Q: The target is an oxidoreductase-like domain-containing protein from Pseudomonadota, possibly just one domain: MNDRSISNEELLREDPPPRAPREPDSGDCCGNGCDPCIFDLYEEARQHYRVALAAWRERHPGVDPAKLEPR

The starting binder is an antibody Fv: VH: QVQLVQSGAEVKKPGASVKVSCKASGYNITQYDMNWVRQAPRQGLEWMGMILDGSGAPRYAQKFKDRVTMTRDTSTSTVYMELSSLRSEDTAVYYCARLFSFYQLSSGDYWGQGTLVTVSS VL: DIVMTQTPLSLSVTPGQPASISCRSSESLVNSIGYNELYWYLHKPGQPPQLLIYLASKRASGVPDRFSGSGSGTDFTLKISRVEAEDVGVYYCMQDLQEPYTFGGGTKVEIK

Here is the predicted structure of the unmutated complex.
């Protein structure tokens, strides 16, 4: 637990919340035949984002990431 | 299909400002960041900053922070980059680009055609 | 700022022969979920830069399979298995892990 409060600006600089991935448009499907497909990549990123966000919330209880600077 | 079309070439004197436009079509500009990258003659590529998706907050490279302003007009699907207090070393081709990002996945980038800005006395 | 160092500065290649370009970063480019945020671009005269490789090793749409990227952490390589005349230009690595996003100094590839 942090022994002192941290400002929104300081938090965004020192330990920002993870950025949520945006789901790709259906037209952005991988055209070069690479593996994994871009939607598989998105699903992996989304799953990791949930874990990272949960860990971030544990480090900053009572802080709402939606109320920090927009991203 | 995504297309970025930039305003035409400009010739400016030292101390003036230039505002380059980048009109986007084929997608919603509030869903992706828009980056600005320049290349001076015989130099490499240099990132200047971006306008974030969503609210359109700008992020500037520290080198340009005091002289650059990036704005977005969603009603015209156009992004602008204005560079003030121009110097001869600001002579460059300026590009807008929707870059691949791990957080904004796509199969590639989209770049404008480039805008030559010449700063001469 | 993350410094990106490319070697060599230029290559002169006989058509059909391989080429290899190195990019080293001053800091690891691995993001919090294990991907290398490293990109390769080709900049041909009179055209905007063209993305070749994203996330260190994945080919962008429409990029021929003679281009491949490899590496992790701070050391990355772009390989062209058989250089063709259309591959002439300046190649750049780029990182977007931290702002400012930074490019390598470029590697000019020519046909001899």
């Amino acid at each position: 637990m942090n022994d002192r409060s941290i400002s929104n600006e300081e938090l965004l600089r020192e330990d920002p919340p993870p950025r949520a991935p945006r789901e790709p448009d259906s037209g952005d499907c991988c055209g070069n035949g690479c593996d994994p497909c871009i939607f598989d990549l998105y699903e992996e990123a989304r799953q990791h984002y949930r874990v990272a966000l949960a860990a971030w919330r544990e480090r900053h209880p009572g802080v709402d990431p939606a109320k920090l600077e927009p991203r | 299909q995504v297309q970025l079309v930039q305003s035409g070439a400009e010739v400016k004197k030292p101390g003036a400002s230039v505002k380059v436009s980048c009109k986007a079509s084929g997608y919603n500009i509030t869903q992706y960041d828009m980056n600005w990258v320049r290349q001076a003659p015989r130099q490499g590529l240099e990132w200047m900053g971006m306008i974030l998706d969503g609210s359109g907050a700008p992020r500037y490279a520290q080198k340009f922070k005091d002289r650059v302003t990036m704005t977005r007009d969603t009603s015209t699907s156009t992004v602008y980059m204005e560079l003030s207090s121009l110097r001869s070393e600001d002579t460059a081709v300026y590009y807008c680009a929707r870059l691949f990002s791990f957080y904004q996945l796509s199969s590639g980038d989209y770049w404008g055609q480039g805008t030559l800005v010449t700063v001469s006395s | 700022d993350i410094v990106m160092t490319q070697t060599p500065l230029s290559l002169s290649v006989t058509p059909g022969q391989p080429a290899s370009i190195s990019c080293r970063s001053s800091e690891s480019l691995v993001n919090s979920i294990g991907y290398n945020e490293l990109y390769w671009y080709l900049h041909k005269p009179g055209q905007p830069p063209q993305l070749l490789i994203y996330l260190a090793s994945k080919r962008a749409s429409g990029v021929p399979d003679r281009f491949s990227g490899s590496g992790s952490g701070t050391d990355f390589t772009l390989k062209i298995s058989r250089v063709e005349a259309e591959d002439v230009g300046v190649y750049y690595c780029m990182q977007d892990l931290q702002e400012p996003y930074t490019f390598g100094g470029g590697t000019k590839v020519e046909i001899k």

Where is its site?

A: It spans a charged loop carrying R19 and R22, a helical face from I38 to H48, and the terminal R71. Binder residues carry HC or LC for heavy or light chain, target residues are unprefixed, and numbering is sequential along each chain. All structures and outcomes here are model predictions, untested by experiment.

Q: Do HC Q31K and LC I33L compromise recognition of the target?

A: No, predicted recognition improves greatly, making this variant the running best. HC Q31 lay against R22; the lysine makes a backbone hydrogen bond there and a salt bridge to D25. LC L33 keeps A45 and H48, adding Y49 and a backbone hydrogen bond to H48. The pose shifts too: HC D33 trades R19 for R71, and HC D53 pairs with R22. Neither swap earns sole credit.

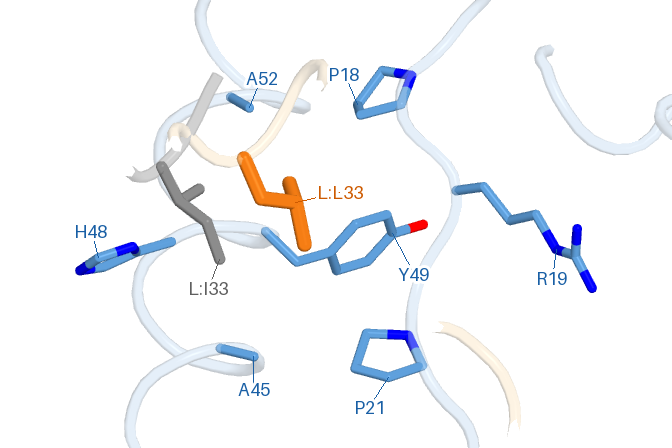
LC I33L near A45, H48 and Y49, with the old side chain gray, the new orange and target residues blue. In every panel, a dashed line is a polar contact in that particular model; the description keeps to bonds found in a majority of the models.

Q: After HC K31D and HC L52K, does the binder attach better?

A: No, about as before in the model, so neither is kept. HC D31 retains the backbone bond but faces D25 with a like charge. HC position 52, formerly grazing R71, puts a positive charge near R19. The contacts don't explain why these mismatches are tolerated.

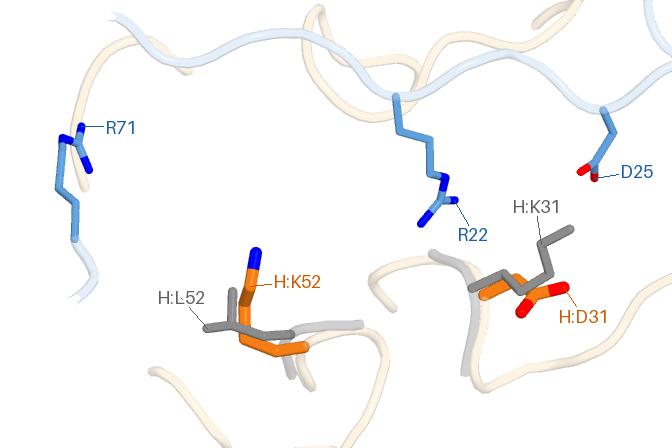
HC K31D and HC L52K with R22, D25 and R71.

Q: So if I introduce HC R98H and HC F102R, does binding go down?

A: Yes, predicted binding drops sharply, and no reliable pose emerges. HC R98 had no steady contact, while HC F102 rested against P21 and A45, a nonpolar patch that plausibly disfavors arginine.

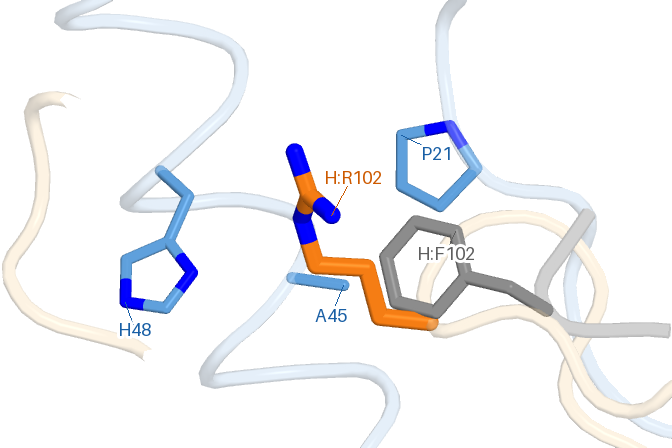
HC F102R with P21, A45 and H48.

Q: Would you expect HC K31L and HC Q104W to destabilise the complex?

A: Yes, it is likely destabilised. Leucine forfeits the D25 salt bridge, tryptophan meets R22 as glutamine did, and HC L105 loses P21 and P24. Losing that bridge was tolerated earlier, so it may not be the cause.

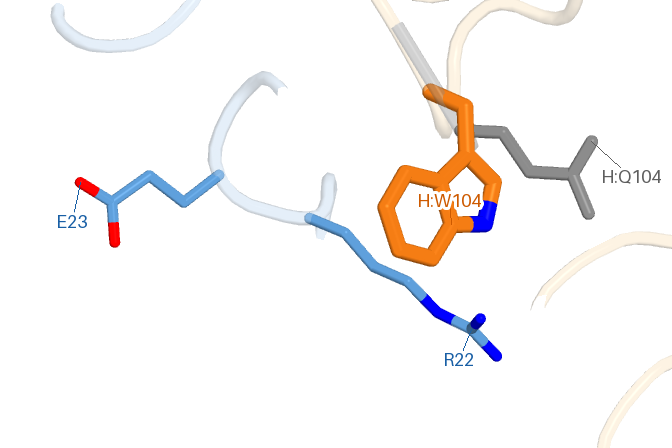
HC Q104W with R22 and E23.

Q: Do HC Y32R and HC S107D compromise recognition?

A: Yes, predicted recognition is compromised. Arginine turns tyrosine's hydrogen bond with D28 into a salt bridge, but sits near the positive R22. HC position 107 goes from grazing D28 to a backbone bond with it. Repulsion from R22 may outweigh these gains.

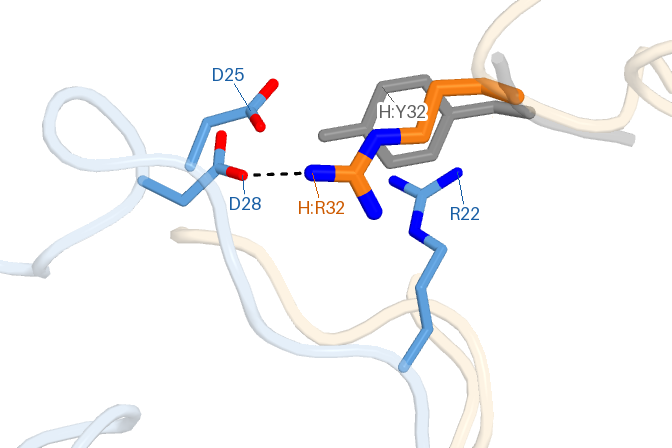
HC Y32R with R22, D25 and D28.

Q: Does the binder attach better after HC Y103L and LC L33F?

A: No, it is predicted to attach far less well. HC L103 keeps R19 and the backbone bond with R22, adding P21. LC F33 loses Y49 and the H48 hydrogen bond, perhaps because a rigid ring fits poorly. The salt bridges gained in the earlier pose shift also disappear.

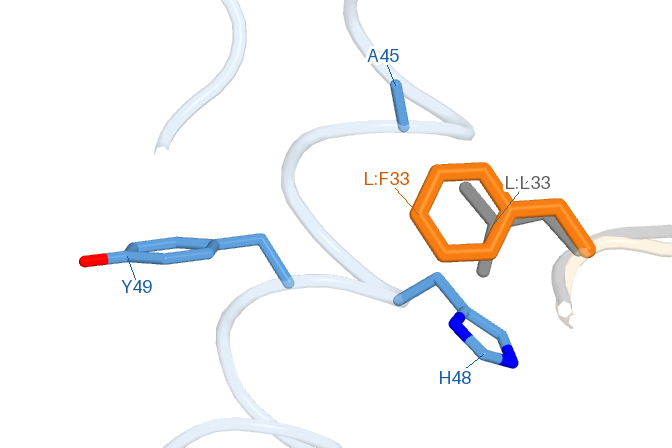
LC L33F with A45, H48 and Y49, the old binder overlaid on the new pose.

Q: If I introduce HC S106G and LC Y35D, does binding go down?

A: Yes, predicted binding falls steeply, leaving the pose uncertain. HC S106 only brushed D28 and I38, whereas LC Y35 covered L41, A45 and H48 and hydrogen-bonded to E44. Aspartate removes that ring and may repel E44.

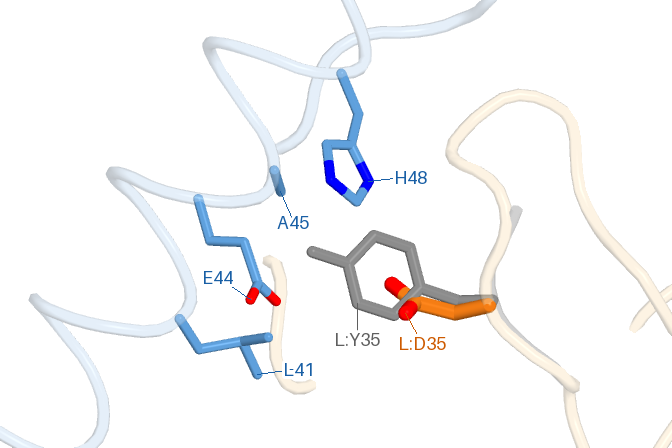
LC Y35D overlaid on the earlier pose, with L41, E44, A45 and H48.

Q: Would you expect LC Y35N and LC L55Y to destabilise the complex?

A: Yes, it is likely much less stable, with no dependable pose. Both original residues touched L41. Asparagine is neutral, so the missing ring may matter beyond charge, though the bulkier LC Y55 could contribute.

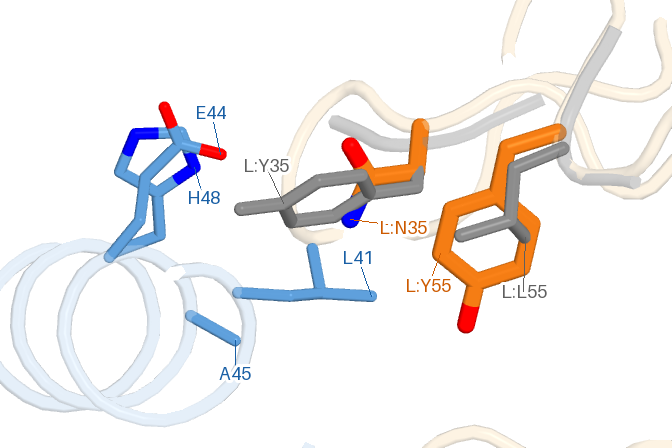
LC Y35N and LC L55Y overlaid on the earlier pose, with L41, E44 and H48.

Q: Do HC Y103E and HC S106T compromise recognition?

A: Yes, severely in the model. Glutamate forms a salt bridge with R19, but tyrosine's packing there and its backbone bond with R22 vanish. Threonine still brushes I38 but leaves D28. Charge pairing apparently cannot cover the losses.

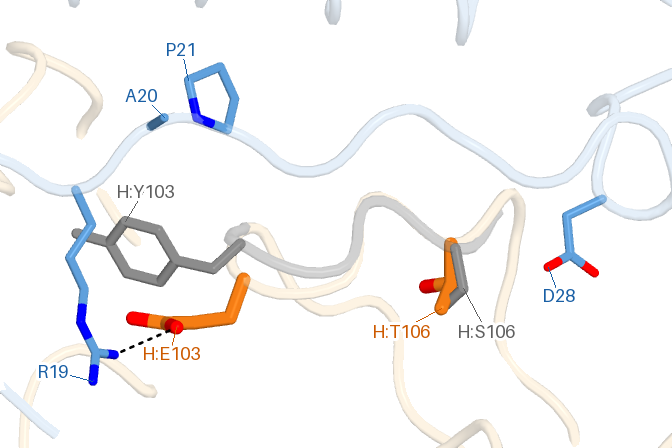
HC Y103E and HC S106T with R19, P21 and D28.

Q: After HC Y103F and HC L105R, is attachment better?

A: No, predicted attachment is far weaker, and the binder cannot be placed reliably. Phenylalanine only removes a hydroxyl from the ring beside R19. HC L105 nestled among P21, P24, I38, L41 and Y42, so charging that hydrophobic pocket seems the larger problem.

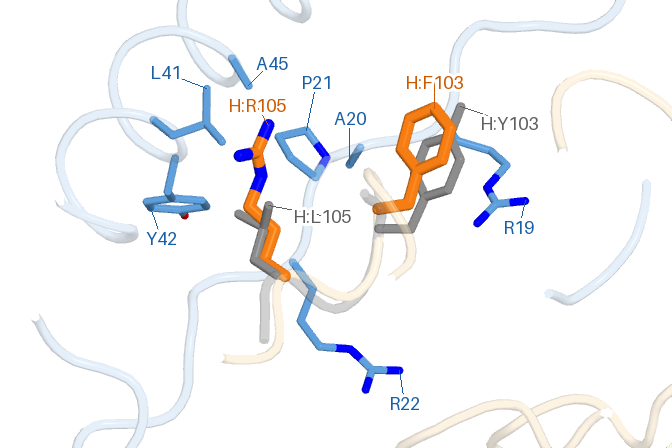
HC L105R and HC Y103F with R19, P21, L41 and Y42.

Q: So with HC Y103D and HC L105N, does binding go down?

A: Yes, predicted binding drops heavily, again without a trustworthy pose. Small polar residues probably replace neither the ring against R19 nor the leucine in the pocket.

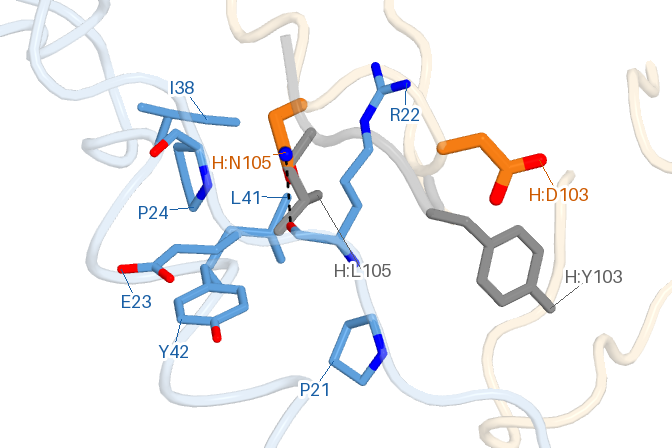
HC L105N and HC Y103D with P24, I38, L41 and Y42.

Q: Would you expect HC F102I and LC K58R to destabilise the complex?

A: No, it is likely stabilised, and both swaps join the running best. Isoleucine keeps A45 and exchanges P21 for L41. Where lysine skimmed L41, arginine forms a salt bridge with E44. HC F100 also gains L41, and HC D53 pairs with R71. Packing and charge pairing may both contribute.

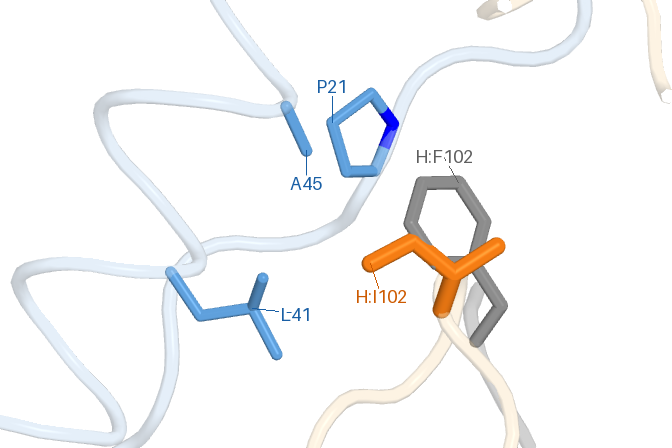
HC F102I with P21, L41 and A45.

Q: Do HC M50W and HC R59Y compromise recognition?

A: Yes, modelled recognition suffers. Methionine grazed R71 and arginine held a like charge near it; neither replacement makes steady contact. HC L52 and HC D53 also lose R71, which may outweigh any relief from repulsion.

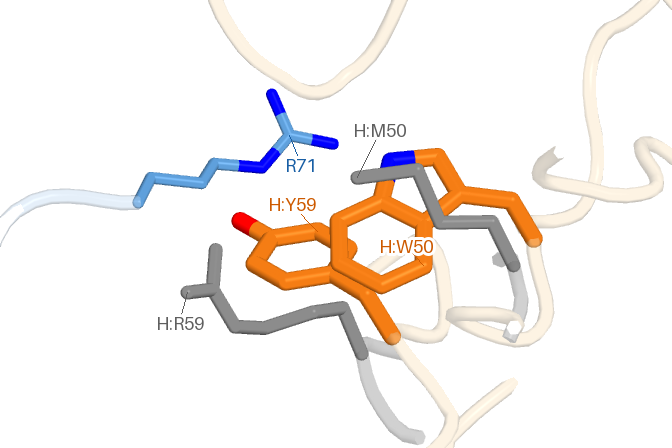
HC R59Y and HC M50W with R71.

Q: Does the binder attach better after HC P58T and HC I102L?

A: No, it is predicted to attach about as before, so the running best stands. HC position 58 has no steady contact either way. Leucine keeps L41 but loses A45, which LC L33 picks up, suggesting some latitude in hydrophobic shape.

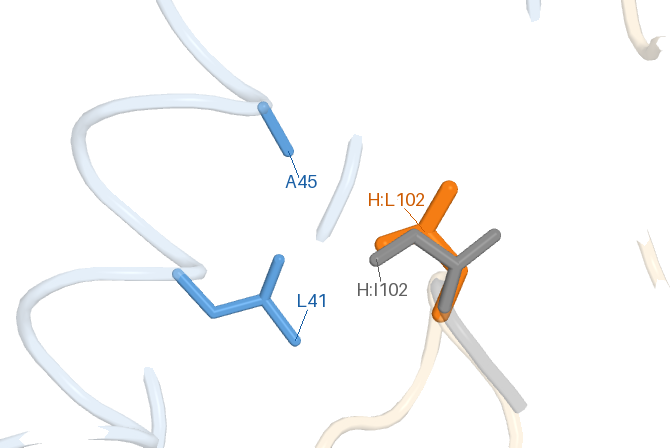
HC I102L with L41 and A45.

Q: If I pair HC I102L with LC L33K, does binding go down?

A: Yes, predicted binding plunges, with no convincing pose. HC I102L was just tolerated, so suspicion falls on lysine, which puts a charge where leucine lay against the rings of H48 and Y49.

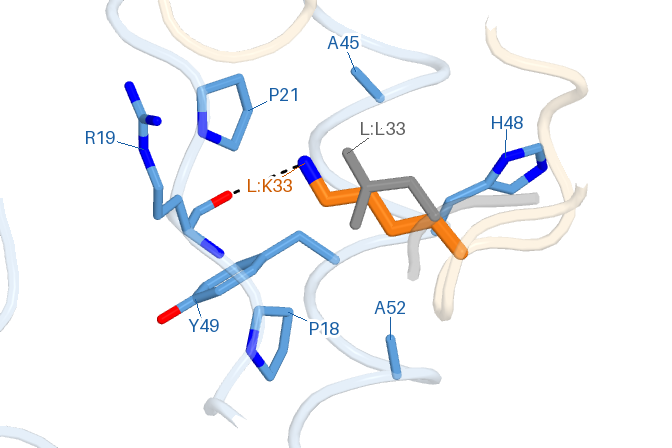
LC L33K with R19, H48 and Y49.

Q: Would you expect HC Y103Q and LC R58N to destabilise the complex?

A: Yes, it is likely destabilised. Glutamine preserves the R19 contact and R22 backbone bond, but the short, neutral asparagine loses the E44 salt bridge. HC D53 also loses R71. Either swap could be responsible.

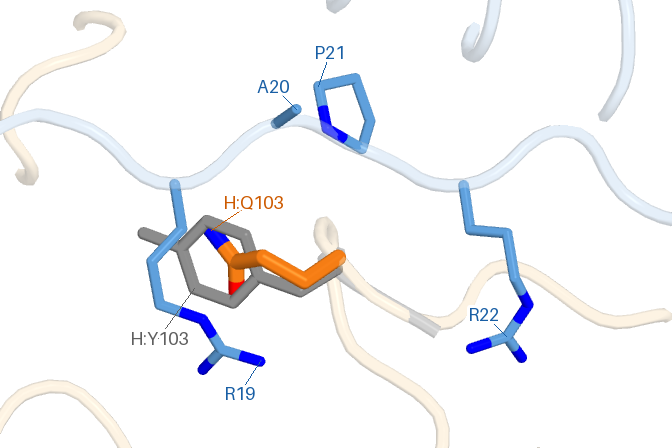
HC Y103Q with R19, P21 and R22.

Q: Do HC D33T and HC Y103E compromise recognition?

A: Yes, predicted recognition is badly compromised. Threonine gives up the R71 salt bridge, and HC L52 and HC D53 lose R71 too. Glutamate keeps the R22 backbone bond but leaves R19, so the hold on both R19 and R71 seems to loosen.

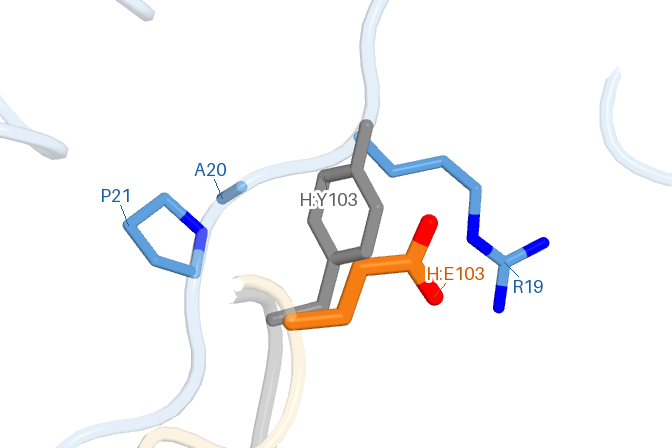
HC Y103E with R19, A20 and P21.

Q: After HC I102W and LC L33N, does the binder attach better?

A: No, it is predicted to attach less well. Tryptophan keeps A45 but trades L41 for R19. Asparagine retains the H48 backbone bond, yet lies against P18 and R19 instead of H48 and Y49. Loop contacts may be poor substitutes for helix packing.

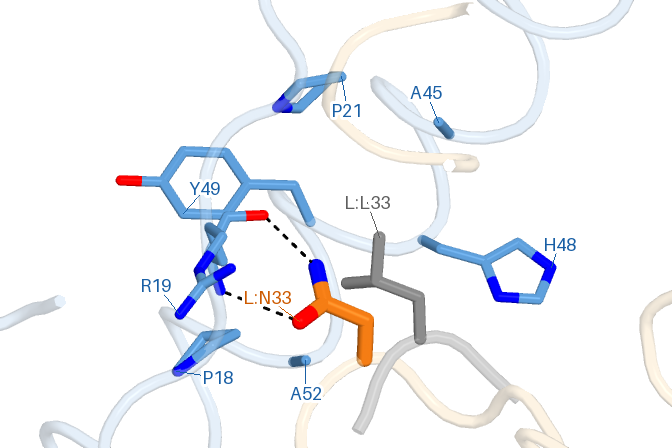
LC L33N with P18, R19, H48 and Y49.

Q: Which variant ranks highest overall?

A: The one carrying HC Q31K, HC F102I, LC I33L and LC K58R. It ranks far above the start, with a moderately confident predicted interface: VH: QVQLVQSGAEVKKPGASVKVSCKASGYNITKYDMNWVRQAPRQGLEWMGMILDGSGAPRYAQKFKDRVTMTRDTSTSTVYMELSSLRSEDTAVYYCARLFSIYQLSSGDYWGQGTLVTVSS VL: DIVMTQTPLSLSVTPGQPASISCRSSESLVNSLGYNELYWYLHKPGQPPQLLIYLASRRASGVPDRFSGSGSGTDFTLKISRVEAEDVGVYYCMQDLQEPYTFGGGTKVEIK

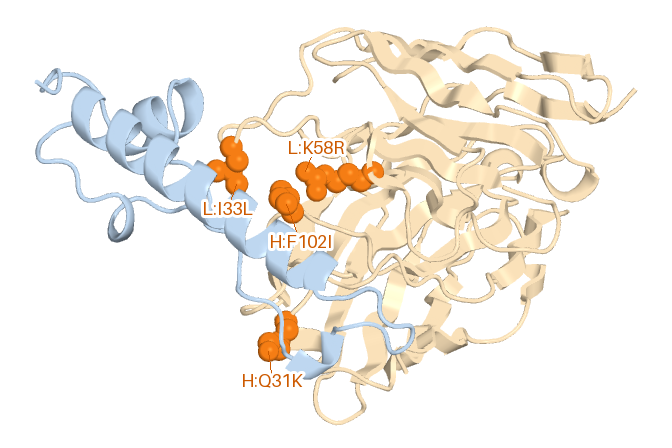
The whole complex, target pale blue and binder pale orange, with side chains that differ from the start as orange spheres.

Q: What does this target want from a binder?

A: On the helix, the predictions favor hydrophobic cover: HC L105 among I38, L41 and Y42, isoleucine or leucine at HC position 102, LC L33 against H48 and Y49, and the hydrogen-bonding aromatic LC Y35. Along the loop, they favor HC Y103 against R19, its backbone paired with R22.

Around that core, they favor complementary charges: HC D33 and HC D53 toward the arginines, LC R58 toward E44 and, less clearly, HC K31 toward D25. They disfavor charged or small polar residues in the core, and swaps that release R71. Because every variant carries paired swaps, each position's preference remains an inference.